# Designing a minibinder for a Maricaulis HEAT repeat protein

The target is a HEAT repeat domain-containing protein from Maricaulis.

Target sequence: MTTKLEPLDIVSLAMECESLDDLTPVLEQAAASQDPWVINAGILAIGHAARRFKSFPLAMKQSLWSRVHDFPDHASNLRGTCLTAQDDIDHFKAKGI

Starting binder: SFEEILKKLAKSKNPQIRNLAKHMIYLIKQLREAIEKGDEYDTKNIAMLLSQLIEKLIIRLIEDAQ

Predicted structure:
């Protein structure tokens, strides 16, 4: 059977990766997921990218944020996590690339 | 207790600290409910989210103290 992408693996990669290029393929997988906790982890990862690299992959942010409306408000705290990640983008003055 | 500390921080004049604290208070309530239901997946993921927010809160508190 296929190995599932785990939320903690996404967050761990965002905290440890050497570059945005390492992160982007995992964010693409996260944005396509039907598990709101995987999408939540992808959104957290954007915040980590903003903090660590002062930049983030704009197309992946747009894809992840668009998924919020696919789920009930409290299924995985997606709206709250979007606000948290946006606060990181603003705080660290990160640029979408 | 940690929850009592968060309640004090939810009254902070710093809006980032205030909003983080309010968000974390909500998540602690959700964590207790997930544990009571035996929902191991939600429990694990809420705990992971809280750990991420704790790190942010500490950074904001250090910055605010300067």
């Amino acid at each position: 059977m296929t190995t599932k992408l785990e939320p903690l693996d996404i967050v761990s990669l965002a905290m440890e990766c050497e570059s945005l290029d390492d992160l982007t393929p995992v964010l693409e997988q996260a944005a396509a997921s039907q598990d709101p906790w995987v999408i939540n982890a992808g959104i957290l990862a954007i915040g980590h990218a903003a903090r660590r690299f002062k930049s983030f992959p704009l197309a992946m942010k747009q894809s992840l944020w668009s998924r919020v409306h696919d789920f009930p408000d409290h299924a995985s705290n997606l709206r709250g996590t979007c606000l948290t990640a946006q606060d990181d983008i603003d705080h660290f003055k990160a640029k979408g690339i | 207790s940690f929850e009592e500390i968060l309640k004090k921080l939810a009254k902070s004049k710093n809006p980032q600290i205030r909003n983080l604290a309010k968000h974390m208070i909500y998540l602690i309530k959700q964590l207790r409910e997930a544990i009571e239901k035996g929902d191991e997946y939600d429990t694990k993921n809420i705990a992971m989210l809280l750990s991420q927010l704790i790190e942010k809160l500490i950074i904001r508190l250090i910055e605010d103290a300067q």

Every structure and binding outcome here is computed, not measured.

## The middle of the interface

What happens when the binder takes the replacements N45L and Q52S?

Prediction: A large predicted loss. In the binder's third helix, N45 rests against target P7 and W37, while Q52 touches target V11 and L44 and hydrogen-bonds to H48. With both replaced, the binder cannot be placed reliably, and neither can be blamed alone. The starting binder remains the parent sequence, the best design so far, on which each step builds.

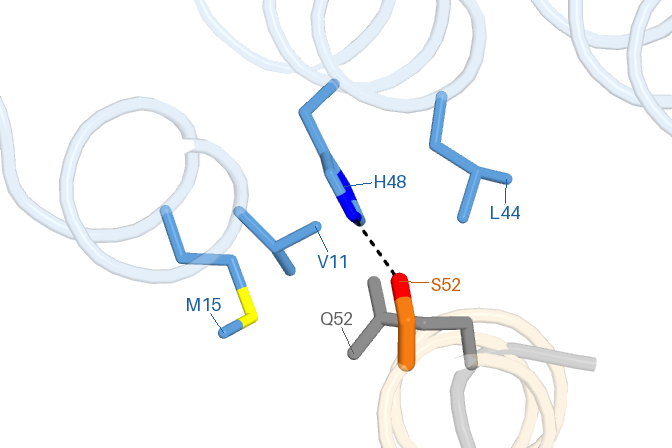
Q52S near target V11, M15, L44 and H48, with the old side chain gray, the new one orange and target residues blue. In every panel, a dashed line is a polar contact in that particular model; a bond that most other predictions lack is treated as absent in the text.

What about Q52V together with L53P?

Prediction: The modelled interface deteriorates sharply. Binder L53 lies against target T84 in the parent sequence, but the variant has no dependable binding position. Proline may distort the third helix, though this step does not isolate it.

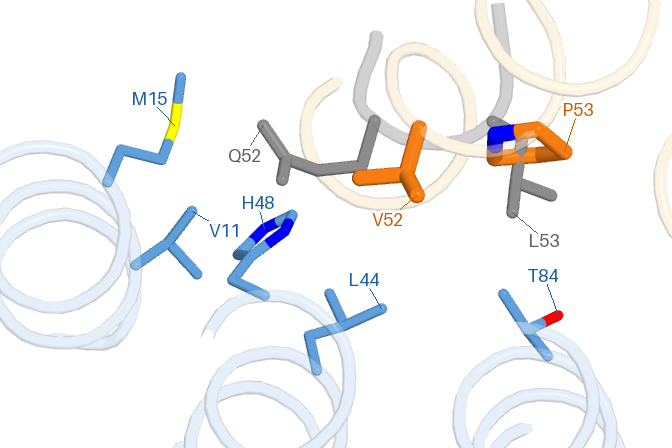
Q52V and L53P with target V11, L44, H48 and T84.

Does H23N, in the second helix, make a difference?

Prediction: Predicted affinity holds steady. Asparagine keeps the hydrogen bond to target N77 and gives up histidine's packing against N77 and G80, which seems dispensable here. The parent sequence keeps H23.

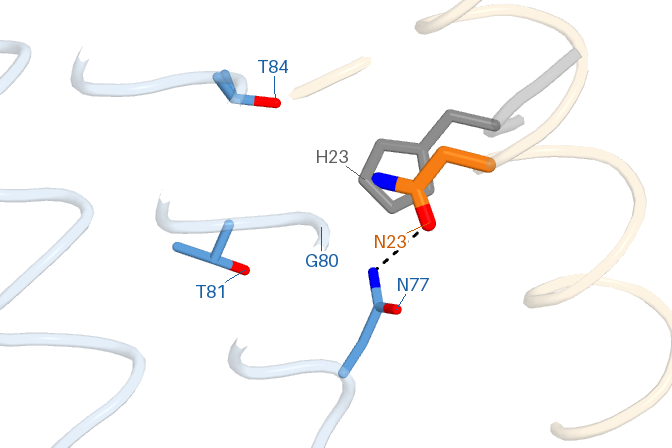
H23N beside target N77, G80, T81 and T84.

How does the binder respond to Q16R plus I46S?

Prediction: Predicted affinity rises. In the second helix, Q16 only grazes target D87, whereas the positively charged arginine forms a salt bridge with it and lies against target H91. In the third, serine touches target W37, as isoleucine does. The credit cannot be divided, and both replacements enter the parent sequence.

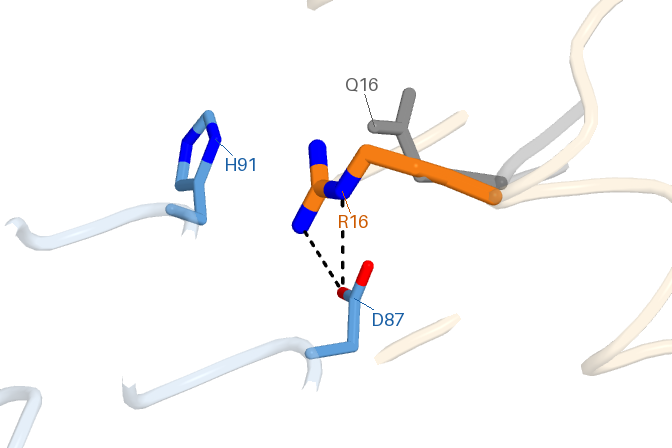
Q16R with target D87 and H91.

What does Q52V do on its own?

Prediction: The predicted effect is negative. Valine meets target L44 but loses glutamine's contact with target V11 and its hydrogen bond to H48. A longer polar side chain may suit this spot better, and valine is also a poorer helix former. Q52 stays.

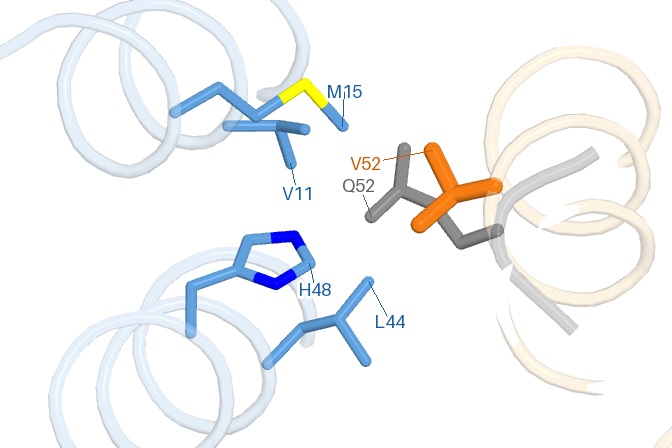
Q52V among target V11, M15, L44 and H48.

## The target's H74 loop and nearby helices

What follows from Q30I in the second helix?

Prediction: The modelled interface improves. Glutamine hydrogen-bonds to target N77 and the backbone of H74. Isoleucine instead nestles against target W37, H74 and S76, suggesting that nonpolar packing is worth more here than those bonds. I30 joins the parent sequence.

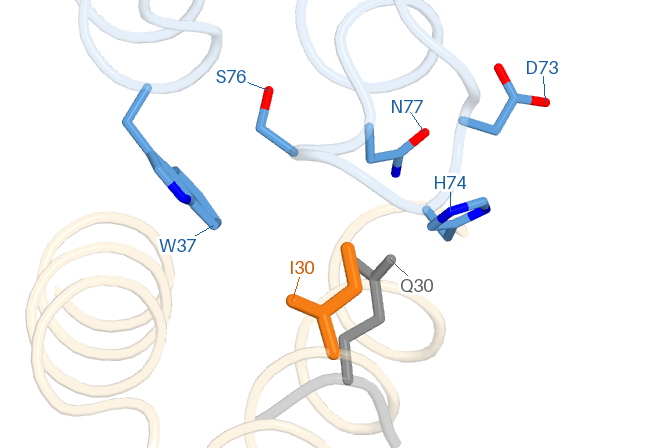
Q30I with target W37, H74, S76 and N77.

How does K56Q fare in the third helix?

Prediction: There is little change in predicted affinity. Lysine forms a salt bridge with target D88 and a hydrogen bond with H48, but sits near the target's positively charged R51. Glutamine only brushes all three, so lost attraction and relieved repulsion may cancel. K56 is retained.

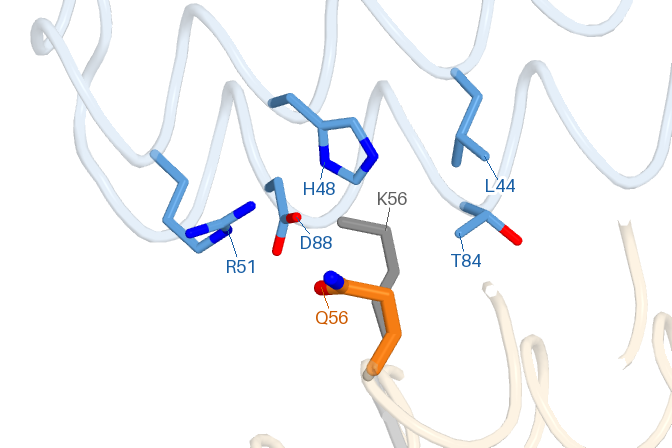
K56Q near target H48, R51, T84 and D88.

What is the effect of Y26G in the second helix?

Prediction: The predicted effect is neutral. Tyrosine lies against target D73 and N77 and hydrogen-bonds to the H74 backbone, while glycine scarcely reaches N77. The ring's contacts apparently add little overall. The parent sequence is unchanged.

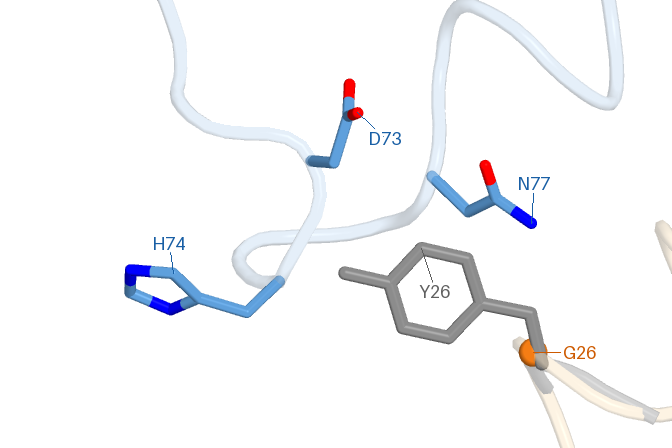
Y26G beside target D73, H74 and N77.

And Y26S combined with S46I?

Prediction: Predicted affinity falls steeply. Binder S26 makes no lasting target contact, and the restored I46 touches target W37, as serine does. Elsewhere, binder R16 loses its salt bridge to target D88. Since glycine is tolerated at 26, suspicion falls on I46, but serine at 26 could have its own cost. Neither is kept.

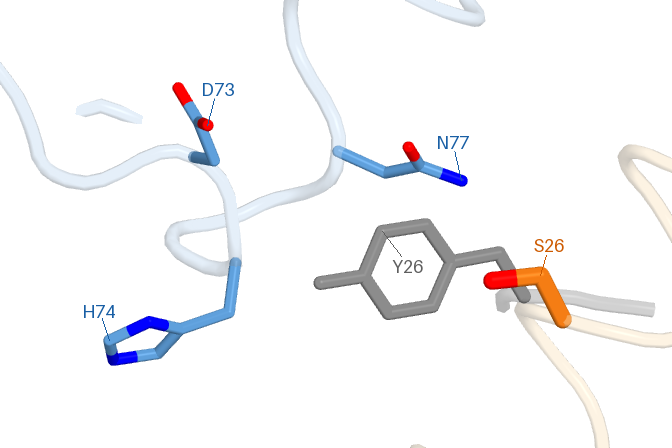
Y26S beside target D73, H74 and N77.

## Around target W37

What comes of Y41M, N45D and L49W, all in the third helix?

Prediction: The predicted effect is strongly negative. Tryptophan packs against target W37, N40, A41, L44 and T81, a surface that leucine hardly reaches. However, methionine loses tyrosine's hydrogen bond to target D35 and its packing on D35 and W37. Binder D45 still touches target W37 but no longer P7. Any of the three could be responsible, and all are dropped.

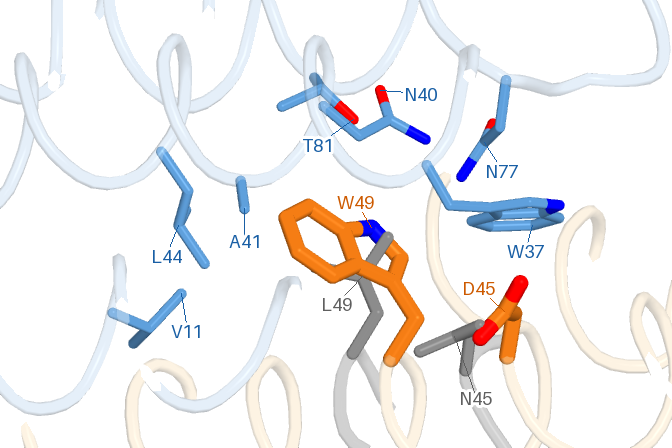
L49W and N45D with target W37, N40, A41, L44 and T81.

How does position 30 respond to I30K?

Prediction: The result is a large predicted loss. Lysine only skims target H74, giving up isoleucine's fit against W37, H74 and S76. This supports the idea that the site prefers a nonpolar side chain, and I30 stays.

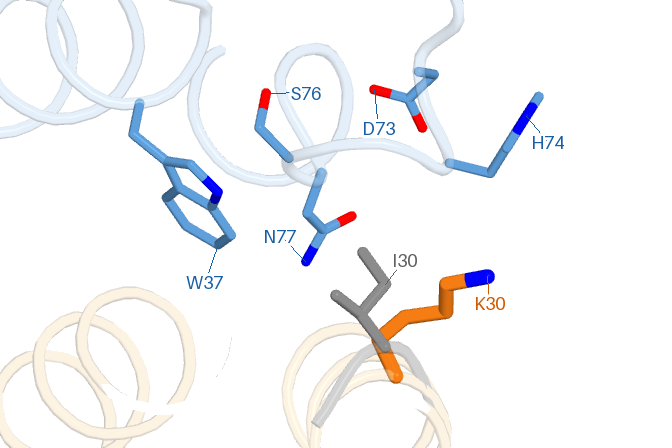
I30K with target W37, H74 and S76.

## The target's D87–D88 patch and the adjoining face

What does R16K do?

Prediction: Predicted affinity falls sharply. Arginine forms a salt bridge with target D88 and hydrogen-bonds to the D87 backbone. Lysine still touches D87 and hydrogen-bonds to target H91, but makes neither of those links. Charge alone seems insufficient, perhaps because arginine's broad guanidinium group can engage several partners at once. R16 remains.

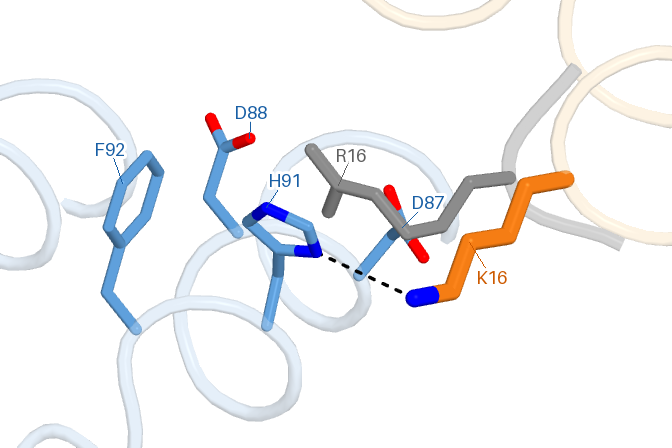
R16K near target D87, D88, H91 and F92.

What if P15K, Y26G and L49F arrive together?

Prediction: A predicted gain. In the second helix, K15 forms a salt bridge with target D87, which proline only grazes. Phenylalanine turns leucine's marginal contacts into packing against target P7, W37, N40, A41 and L44. Glycine again sheds tyrosine's loop contacts. As Y26G alone is neutral, the other two are likelier contributors, though neither is isolated. All three pass into the parent sequence.

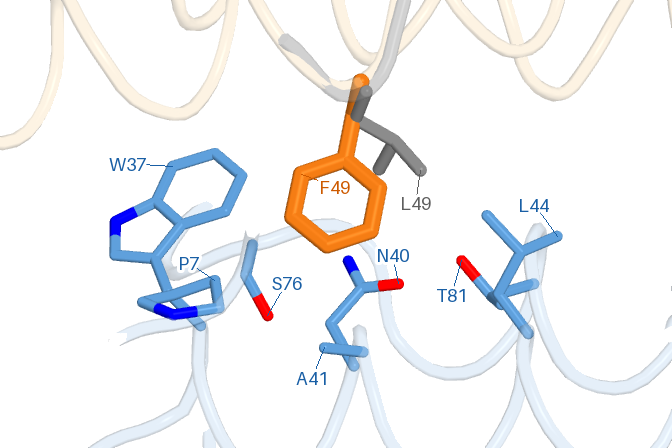
L49F among target P7, W37, N40, A41 and L44.

Where do L20Y and I30N, both in the second helix, lead?

Prediction: The modelled interface deteriorates. Leucine hardly reaches target T84, while tyrosine lies against it and hydrogen-bonds to target D87. Asparagine, though, reduces isoleucine's packing to a faint touch on target W37. That loss plausibly outweighs the new contacts, in line with the other polar residues at 30. The pair is set aside.

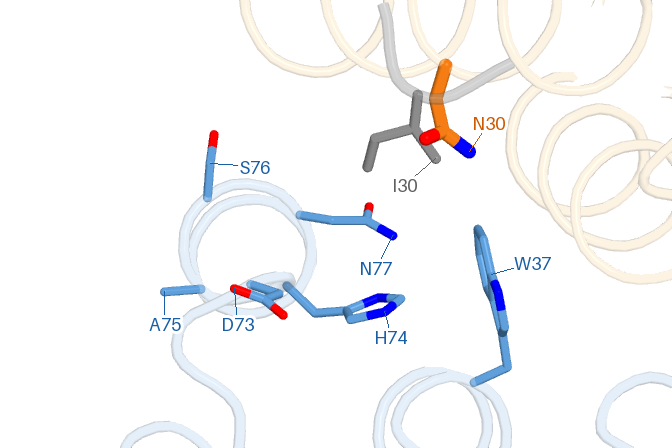
I30N with target W37, H74, S76 and N77.

What is the combined effect of K15E, D42L and R60H?

Prediction: The predicted loss is large. Glutamate forfeits the salt bridge to target D87, and histidine, in the third helix, forfeits the one to target D88. Leucine keeps contact with target W37 but lacks aspartate's hydrogen bond to it. Poorer charge matching is a plausible cause, although D42L may contribute. None is carried forward.

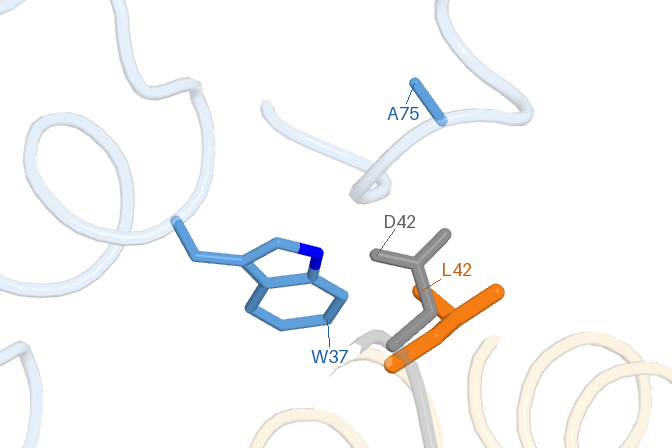
D42L beside target W37 and A75.

Does K56A change anything?

Prediction: The modelled interface is about as good as before. Alanine loses lysine's contact with target T84 and its salt bridge to D88. Binder R16 and R60 also pair with D88, which may make the lysine redundant. The parent sequence stands.

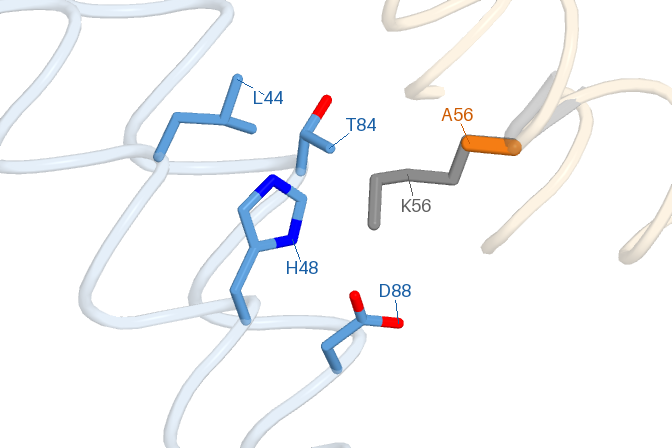
K56A near target L44, H48, T84 and D88.

And K56Q in the current parent sequence?

Prediction: Predicted affinity stays level. Glutamine trades the same lysine contacts for glancing ones with target H48, R51 and D88, again suggesting a tolerant position. K56 is kept.

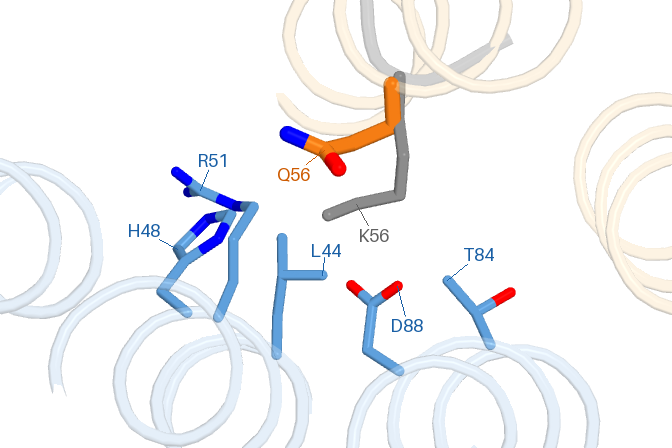
K56Q with target H48, R51, T84 and D88.

## The whole interface

The best design carries P15K, Q16R, Y26G, Q30I, I46S and L49F. It shows a large predicted gain over the start, and its interface is modelled with confidence.

Final binder: SFEEILKKLAKSKNKRIRNLAKHMIGLIKILREAIEKGDEYDTKNSAMFLSQLIEKLIIRLIEDAQ

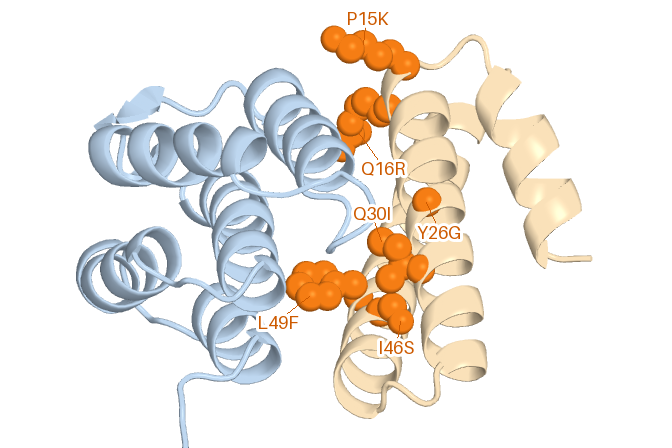
The final complex, with the target pale blue, the binder pale orange and side chains that differ from the start as orange spheres.

The predictions favor nonpolar packing around target W37 and positive charge facing target D87 and D88. The clearest evidence is for isoleucine at binder position 30, between target W37 and the H74 loop, and for arginine rather than lysine at 16. Glutamine is preferred to valine at 52.

Support for the binder's aromatic F49, small S46 and positive K15 comes only from combined replacements, as does the case for keeping Y41, D42, N45 and R60. Binder positions 23, 26 and 56 are more forgiving, accepting asparagine, glycine, and alanine or glutamine, respectively. The predictions argue against polar or charged residues at 30 and, less directly, against proline within the third helix or negative charge facing the target's acidic patch.